Reshaping a nanobody against a PaaI family thioesterase

The target is a PaaI family thioesterase from Chloroflexota: MNSNLNEMLQGENEMDLKIPPPIFLDMEGEVLDSGENFMKIRFPVKERYQNPFGYMQGGMLVAAMDNTIGPLSFMVAPPNVTTQLNISYIRPVTAETPYIIVEATVKEQTRKMLFIEARALNPEGKVLCLAQATHQVL

The starting binder is a nanobody, numbered sequentially rather than by an antibody scheme: EVQLVESGGGLVQAGGSLRLSCAASGSISDFKRIGWYRQAPGKQRVVVASILVFGLLSYSNSVKGRFTISRDNAKNTVYLQMNSLKPEDTAVYYCWLNLRTGGEYWGQGTQVTVSS

The two are predicted to dock like this:
Amino acid sequence: MNSNLNEMLQGENEMDLKIPPPIFLDMEGEVLDSGENFMKIRFPVKERYQNPFGYMQGGMLVAAMDNTIGPLSFMVAPPNVTTQLNISYIRPVTAETPYIIVEATVKEQTRKMLFIEARALNPEGKVLCLAQATHQVL
Amino acid sequence: EVQLVESGGGLVQAGGSLRLSCAASGSISDFKRIGWYRQAPGKQRVVVASILVFGLLSYSNSVKGRFTISRDNAKNTVYLQMNSLKPEDTAVYYCWLNLRTGGEYWGQGTQVTVSS
């Protein structure tokens, strides 16, 4: 791992952005794969994310998904922001789930807009969550 | 137009280390992906390590924990620190850059040979 975080941050920062994003570092994301129009990131499931039922809080699952959609959006378009994020929760992320994998794909791109879909999977490949995102170029 | 020049390759014994450098002729700050591919004899060129937007790092499974990619934007240089080298790491290593504007650029490659 590169021990000089400042070099990494300066290499990415056209808009004085916090690079890497603090939330990405906090969730300990690991990029597993990326390509022209997709991104795949693994996030460990941490006990401190649990709701009263002992399942990962839905909002934390969405944070992991947005932490995958965001970098993908900056790979394919000028600086942009999320304007809509629609979520369907499919299966709980239980205490026995050691990590999730988020896969995001660009579905459509215009000069001003991005349309991205994502899903979160458990280690066995079962779908935990589906997402649709709309981003607007600044 | 960006030109990429690799250096730092060579012959090393298994278990050893090498540090590759890739000097770019222009700014590398506006990229989609920048990093390293390698091509072993008779094989296709495959990705080794990349720096993505937001400073996110990606490594192939075969090099995780042993290789570290980094960059110095002031020097327009990308580095690959290769530790715990194995004979299967023997390959020509290519620096590679994919600009946000769509250009893709490759260096000429540097030979890394790991002897048992």
């Amino acid at each position: 791992m590169n021990s000089n975080l400042n070099e990494m941050l300066q290499g990415e920062n056209e808009m004085d952005l916090k690079i890497p994003p603090p939330i990405f570092l906090d969730m300990e994301g690991e990029v597993l794969d990326s390509g022209e129009n997709f991104m795949k990131i693994r996030f460990p499931v941490k006990e401190r994310y649990q709701n009263p039922f002992g399942y990962m809080q839905g909002g934390m699952l969405v944070a992991a998904m947005d932490n995958t959609i965001g970098p993908l959006s900056f790979m394919v378009a000028p600086p942009n922001v999320t304007t809509q994020l629609n979520i369907s929760y499919i299966r709980p992320v239980t205490a026995e789930t050691p990590y999730i994998i988020v896969e995001a794909t660009v579905k459509e791109q215009t000069r001003k807009m991005l349309f991205i879909e994502a899903r979160a999977l458990n280690p066995e490949g079962k779908v935990l969550c589906l997402a649709q995102a709309t981003h607007q170029v600044l | 137009e960006v030109q990429l020049v690799e250096s730092g390759g060579g012959l090393v014994q298994a278990g050893g280390s090498l540090r590759l450098s890739c000097a770019a002729s222009g700014s590398i700050s506006d990229f989609k992906r920048i990093g390293w591919y390698r091509q072993a004899p008779g094989k296709q060129r495959v990705v080794v390590a990349s720096i993505l937007v937001f400073g996110l790092l990606s490594y192939s499974n075969s090099v995780k924990g042993r290789f570290t990619i980094s960059r110095d934007n002031a020097k327009n240089t990308v580095y690959l620190q290769m530790n715990s080298l194995k004979p299967e790491d023997t390959a020509v290593y290519y620096c590679w850059l994919n600009l946000r504007t769509g250009g893709e650029y490759w260096g000429q490659g540097t030979q890394v040979t790991v002897s048992s």

Every structure and binding outcome here comes from prediction, and none has been measured.

What happens when the binder's aspartate 30, a CDR1 residue with no stable partner on the target, changes to lysine? Predicted binding is essentially unchanged. Lys30 forms a salt bridge with target Glu14 and the binder shifts, but an ion pair on a loop may gain little over contact with water. The starting design remains the parent, the best design so far, on which the next step builds.

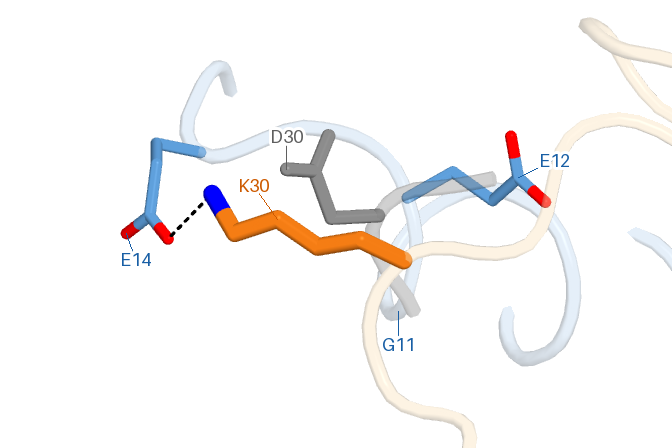
Aspartate 30 to lysine near target Gly11, Glu12 and Glu14, with the old side chain gray, the new one orange and target residues blue. Each close-up shows one of several predicted models, with close polar atoms joined by dashes; only those that persist from model to model count as bonds in the text.

In CDR2, binder Ser58 rests against Val31 on a target strand. What does serine 58 to glycine do? The variant scores below the parent and is dropped. It cannot be placed reliably on the target. Glycine removes the side chain and loosens the backbone, and either effect could be responsible.

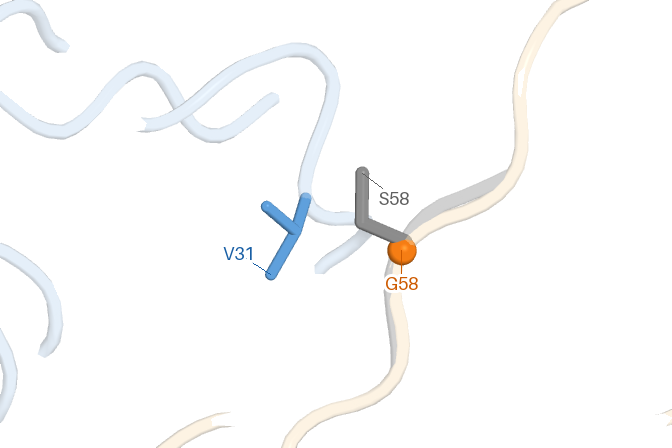
Serine 58 to glycine beside target Val31.

Binder Phe31 has no lasting target contact, while Arg100 in CDR3 hydrogen-bonds to the backbone of target Phe74 and Ala77. How do phenylalanine 31 to leucine and arginine 100 to aspartate fare together? The pair is predicted to be harmful, and the parent stays. No dependable pose emerges. Aspartate cannot donate arginine's hydrogen bonds, a plausible cause, though this step does not separate the replacements.

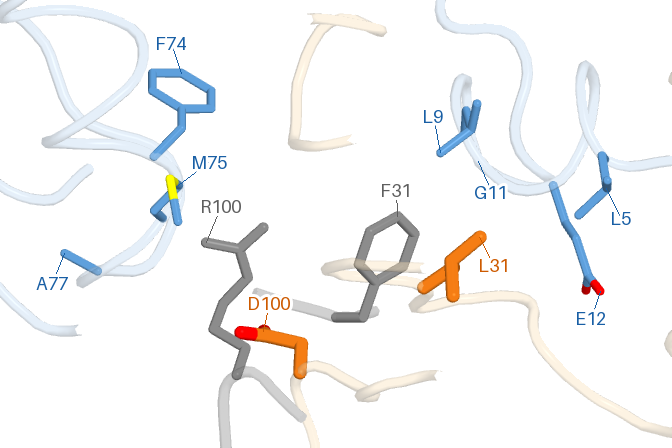
Phenylalanine 31 to leucine and arginine 100 to aspartate, with target Leu5, Leu9, Phe74 and Ala77.

Binder Phe54 lies against target Pro21, Pro71 and Phe74, and binder Leu56 against target Phe24, Val31 and Pro71. What follows from phenylalanine 54 to asparagine with leucine 56 to asparagine? Predicted binding is greatly reduced, and both are discarded. The binder's position becomes uncertain, probably because small polar amides cover this hydrophobic patch poorly.

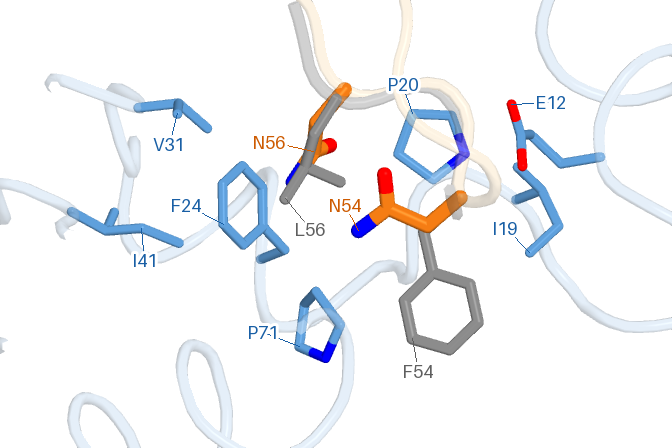
Phenylalanine 54 and leucine 56 to asparagine, laid onto the parent's pose near target Ile19, Phe24, Val31 and Pro71.

What about aspartate 30 to glutamine, at the unengaged CDR1 position, with phenylalanine 54 to leucine, facing target Pro21, Pro71 and Phe74? This design scores above the parent and takes its place. Leu54 keeps those partners, Gln30 grazes target Glu12, and the pose shifts, with binder Val53 leaving target Pro71. Leucine may preserve hydrophobic packing while letting the loop settle differently, but the credit could belong to either replacement.

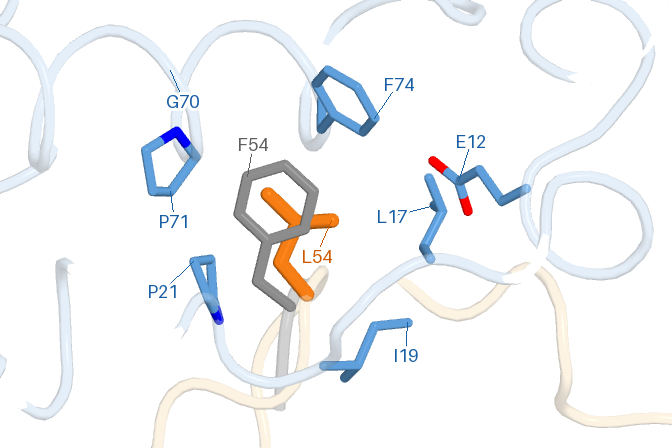
Phenylalanine 54 to leucine among target Ile19, Pro21, Pro71 and Phe74.

Binder Leu52 contacts target Val31, and binder Leu54 sits against target Pro21, Pro71 and Phe74. How does leucine 52 to alanine with leucine 54 to isoleucine compare? The variant is expected to be a much weaker binder and is set aside. Its placement is unreliable. Alanine could leave a gap over the strand, and isoleucine, which branches nearer the backbone, may fit differently from leucine.

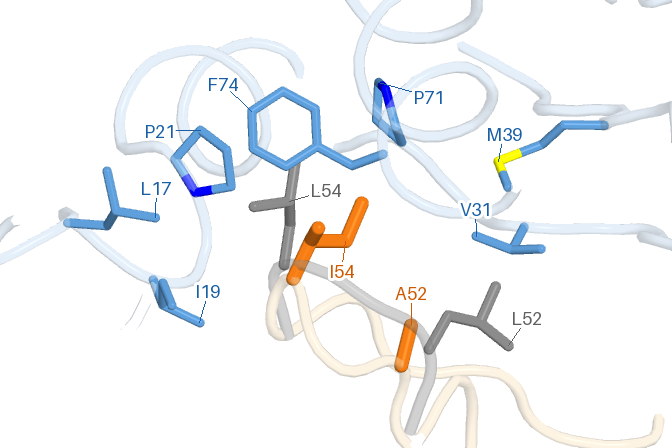
Leucine 52 to alanine and leucine 54 to isoleucine, laid onto the parent's pose near target Pro21, Val31, Pro71 and Phe74.

In this parent, Arg100 forms a salt bridge with target Glu12. What if arginine 100 to phenylalanine accompanies leucine 54 to phenylalanine, at the target's Pro21, Pro71 and Phe74 patch? Predicted binding is reduced, so the parent stands. The pose moves, Phe54 meets the same patch, and binder Val53 regains target Pro71, but Phe100 only brushes target Phe74. The lost salt bridge may matter, as may the extra bulk at 54.

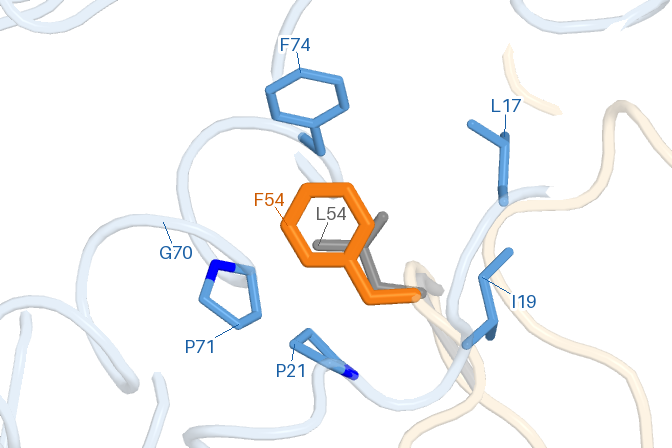
Leucine 54 to phenylalanine beside target Pro21, Pro71 and Phe74.

Binder Ser29 lightly touches target Asn13, and binder Gly55 skims target Ile19 and Pro20. What comes of serine 29 to histidine with glycine 55 to leucine? The result scores far below the parent and is dropped. There is no trustworthy pose to interpret, but the CDR2 turn may need glycine's small size or backbone freedom. Histidine could also contribute.

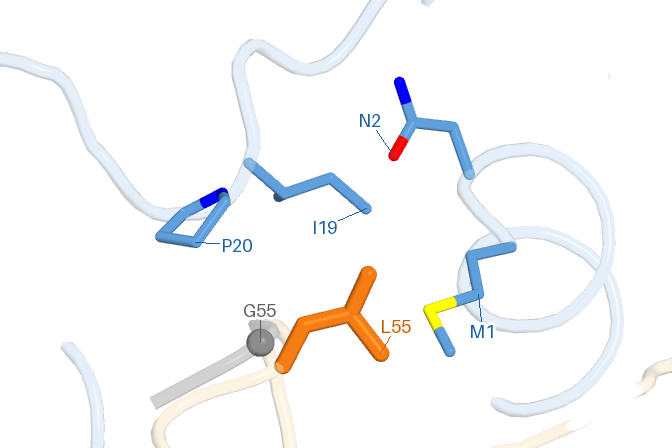
Glycine 55 to leucine near target Ile19 and Pro20.

Binder Phe31 still lacks a steady partner. What does phenylalanine 31 to leucine do alone? It is predicted to be helpful, and the variant becomes the parent. Leu31 nestles against Met8 and Leu9 on a target helix, which apparently suits a smaller, more flexible hydrophobe. Hydrogen bonds also appear from binder Arg33 to target Ser34, and from framework Arg71 and Asn73 to target Asn6. This points to Asp100 as the problem in the earlier pairing, although the parent there is different.

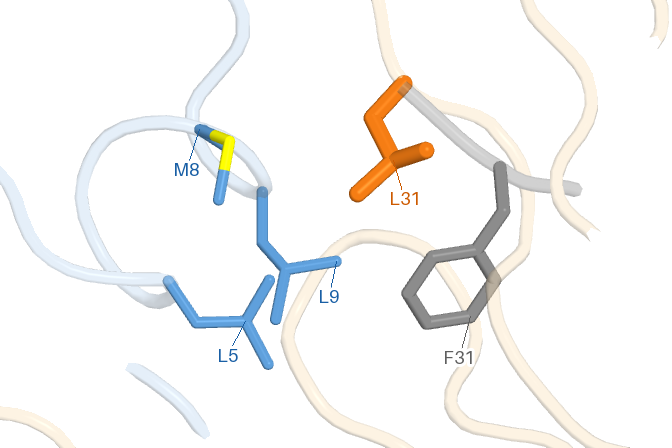
Phenylalanine 31 to leucine beside target Leu5, Met8 and Leu9.

Binder Gly55 now skims target Leu9, Ile19 and Pro20, while binder Leu56 covers target Phe24, Val31 and Pro71. How do glycine 55 to serine and leucine 56 to isoleucine fare? A weaker binder is expected, and neither is kept. Ser55 meets target Pro20, but Ile56 loses target Val31. Despite some gains elsewhere, binder Lys32 loses its salt bridge to target Glu36, and binder Arg33 its hold on target Met75 and the Ser34 backbone. Reshaping CDR2 may therefore disturb CDR1.

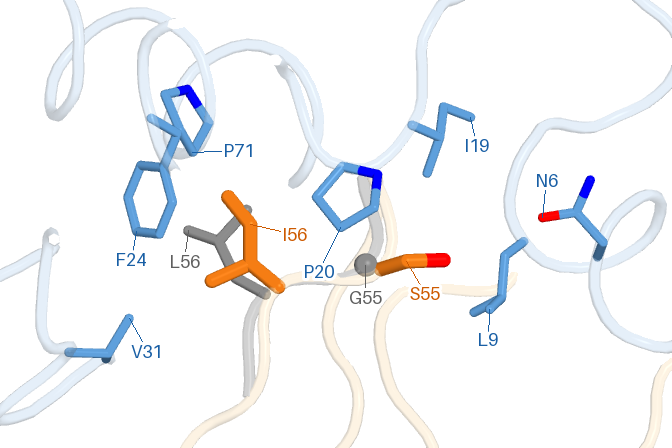
Glycine 55 to serine and leucine 56 to isoleucine, with target Pro20, Phe24, Val31 and Pro71.

Binder Arg33 hydrogen-bonds to target Ser34 and leans on Met75, while binder Leu54 contacts target Pro71 and Phe74. What is the effect of arginine 33 to tyrosine with leucine 54 to phenylalanine? The variant scores below the parent, which is retained. Tyr33 keeps target Met75 and Phe54 adds target Pro21, but the Ser34 bonds and the salt bridge to target Glu36 disappear. The added packing may not repay those polar losses.

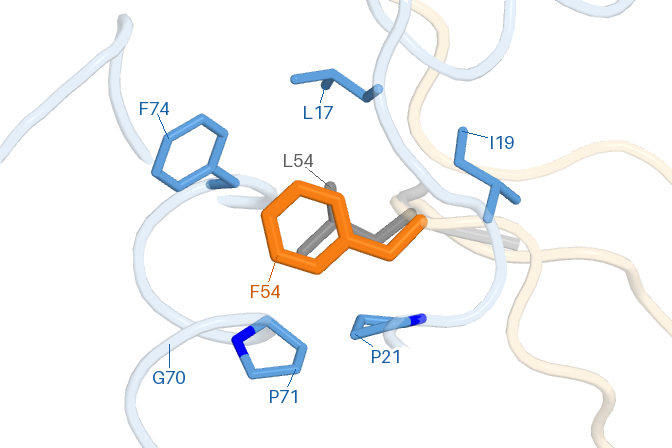
Leucine 54 to phenylalanine among target Ile19, Pro21, Pro71 and Phe74.

What if glycine 55 to serine, close to target Leu9, Ile19 and Pro20, comes with leucine 56 to phenylalanine, over target Phe24, Val31 and Pro71? Predicted binding is sharply reduced, and the pair is discarded. No reliable arrangement is found. The loss exceeds that with Ser55 and Ile56 in the same parent, suggesting that an aromatic ring is too bulky at 56.

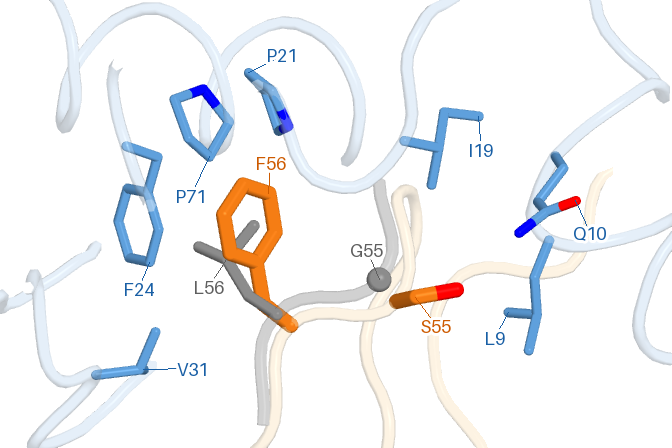
Glycine 55 to serine and leucine 56 to phenylalanine, laid onto the parent's pose near target Ile19, Phe24, Val31 and Pro71.

Binder Lys32 pairs with target Glu36, binder Arg33 hydrogen-bonds to target Ser34, and both touch target Met75. What follows from lysine 32 to arginine with arginine 33 to glutamine? Predicted binding is improved, and both are carried forward. Arg32 lies along target Glu36 and Met75 and hydrogen-bonds to their backbones, Gln33 only grazes Met75, and binder Val53 gains target Leu9. Arginine's broad hydrogen-bonding tip may suit position 32, while a shorter, neutral neighbor may ease crowding and charge repulsion.

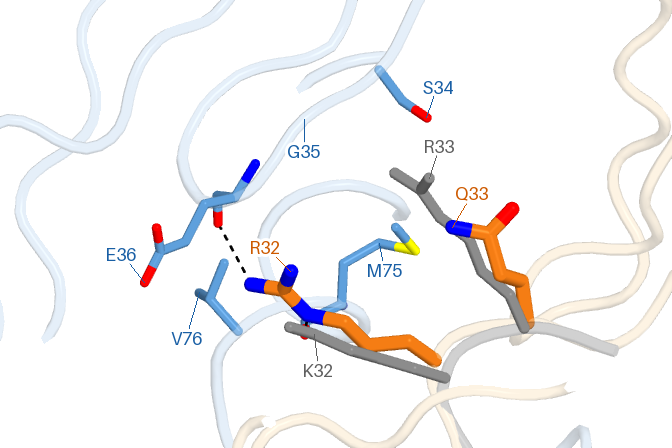
Lysine 32 to arginine and arginine 33 to glutamine beside target Ser34, Glu36 and Met75.

Binder Leu52 now spans target Val31, Met39 and Met75, while binder Leu57 just reaches Val31. How does leucine 52 to alanine with leucine 57 to valine turn out? It is predicted to be very harmful and is not adopted. Val57 keeps its marginal contact, but Ala52 merely brushes target Leu9 and Met75. Lost hydrophobic filling at 52 is the likelier cause, consistent with the earlier alanine variant.

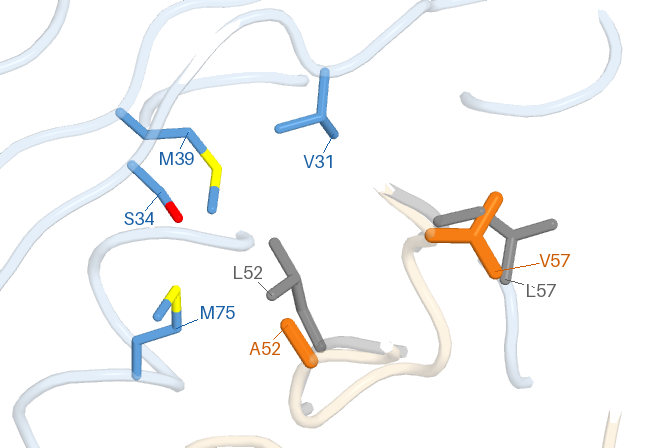
Leucine 52 to alanine and leucine 57 to valine, with target Val31, Met39 and Met75.

Binder Ser29 grazes target Glu12, while binder Arg100 forms a salt bridge with that glutamate and lies across target Met75, Val76 and Ala77. What do serine 29 to asparagine and arginine 100 to tyrosine bring? The design scores far below the parent and is dropped. Asn29 finds no stable partner, Tyr100 turns to target Phe74 for packing and a backbone hydrogen bond, and binder Gln30 loses its bond to Glu12. Tyrosine probably cannot match arginine's combination of charge and reach.

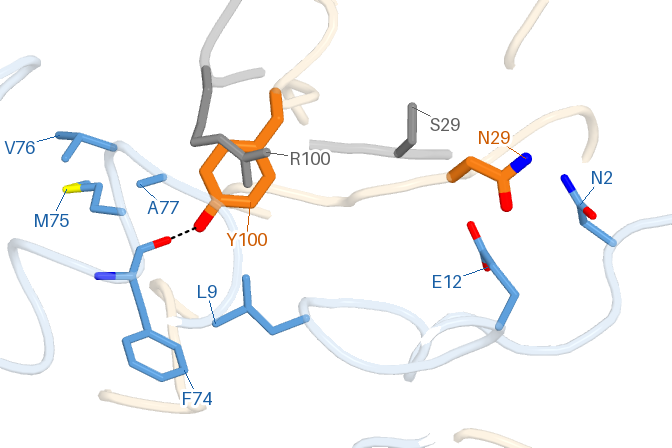
Serine 29 to asparagine and arginine 100 to tyrosine, with target Glu12, Phe74, Met75, Val76 and Ala77.

Binder Leu31 rests on target Met8 and Leu9, and binder Leu52 on target Val31, Met39 and Met75. What about leucine 31 to valine with leucine 52 to isoleucine? A much weaker binder is expected, so the parent stays. The binder's new Val31 holds target Met8, adding a backbone hydrogen bond, but loses Leu9, while Ile52 loses target Met75. Side chains that branch close to the backbone seem not to reproduce leucine's fit at one or both sites.

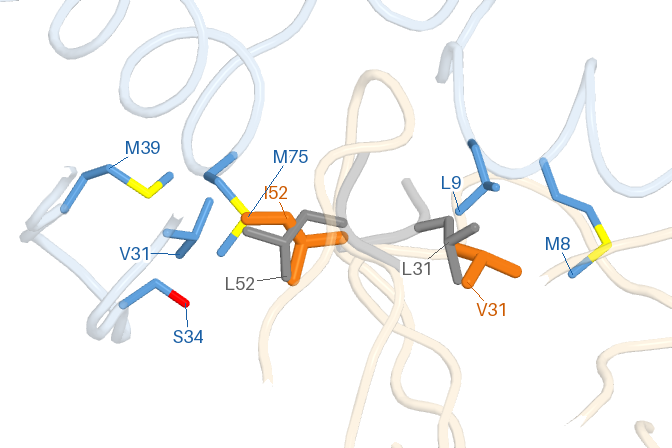
Leucine 31 to valine and leucine 52 to isoleucine, with target Met8, Leu9, Val31, Met39 and Met75.

Binder Leu54 touches target Ile19, Pro71 and Phe74 and shares a backbone hydrogen bond with Leu9, while binder Arg100 holds target Glu12 and Met75 through Ala77. How do leucine 54 to phenylalanine and arginine 100 to glycine fare? Predicted binding is greatly reduced, and neither is kept. Phe54 adds target Pro21 but loses the Leu9 bond, and Gly100 makes no lasting contact. Removing arginine likely costs much, though phenylalanine may share the blame.

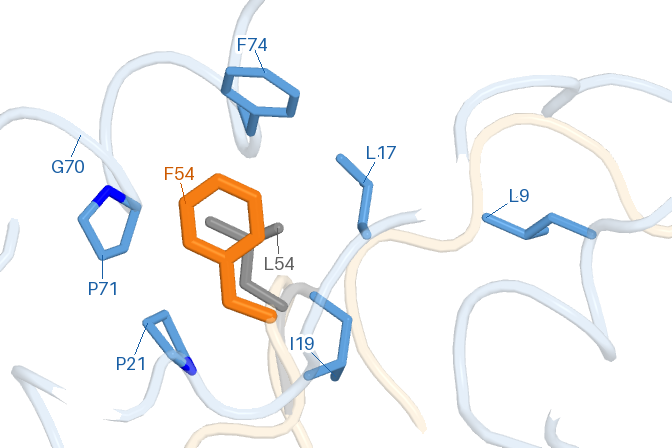
Leucine 54 to phenylalanine among target Leu9, Ile19, Pro21, Pro71 and Phe74.

With binder Leu31 on target Met8 and Leu9, and binder Gln33 just reaching target Met75, what results from leucine 31 to tyrosine and glutamine 33 to arginine? The pair is predicted to be strongly harmful, and the parent is retained. Arg33 recovers target Met75 and the Ser34 backbone, but Tyr31 trades target Leu9 for Leu5, and binder Ile51 and Leu54 also lose Leu9. The larger ring may unseat the binder from this helix, and adjacent arginines may add repulsion.

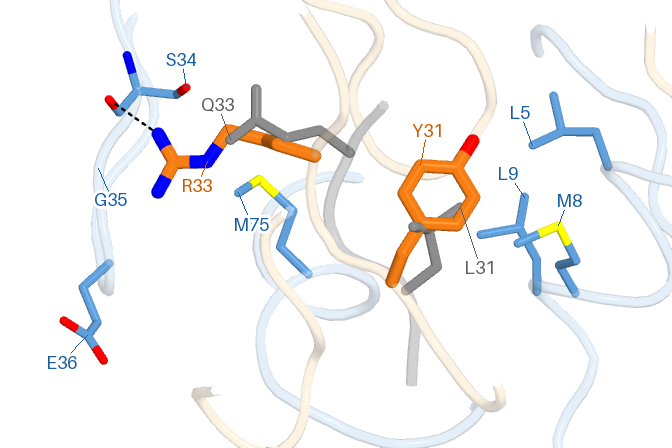
Leucine 31 to tyrosine and glutamine 33 to arginine, with target Leu5, Met8, Leu9, Ser34 and Met75.

The best design carries Gln30, Leu31, Arg32, Gln33 and Leu54, and is expected to be a far stronger binder than the starting nanobody: EVQLVESGGGLVQAGGSLRLSCAASGSISQLRQIGWYRQAPGKQRVVVASILVLGLLSYSNSVKGRFTISRDNAKNTVYLQMNSLKPEDTAVYYCWLNLRTGGEYWGQGTQVTVSS

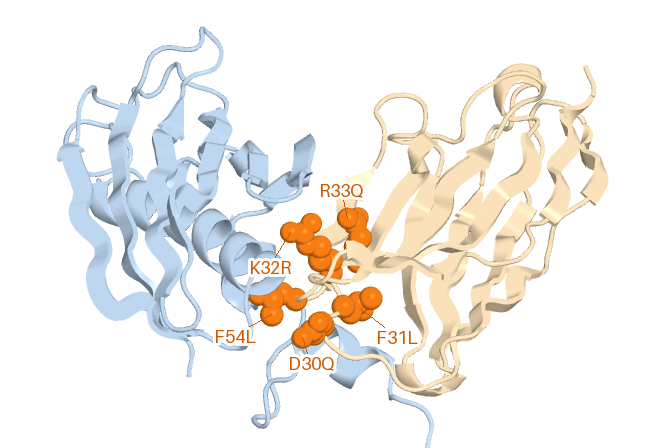
The final complex, with the target pale blue, the binder pale orange and side chains that differ from the start as orange spheres.

For this target, the predictions favor a closely fitted hydrophobic center. Binder Leu31 covers target Met8 and Leu9, while binder Leu52, Val53, Leu54 and Leu56 cover the surface around target Phe24, Val31, Met39, Pro71, Phe74 and Met75. At the edges they favor arginines that combine packing with polar bonds: Arg32 against target Glu36 and Met75, and Arg100 between target Glu12 and Met75 through Ala77. Neutral glutamines at binder positions 30 and 33 fit this arrangement, though neither is tested alone. The framework adds contacts with the target's N-terminal region and a salt bridge from Lys64 to target Glu30.

The predictions also favor keeping binder Gly55 and Ser58. They disfavor designs that remove Arg100 or exchange the interface leucines for small, polar, aromatic or beta-branched residues. Most of that evidence comes from paired replacements, so it is firmer for the overall pattern than for any single position.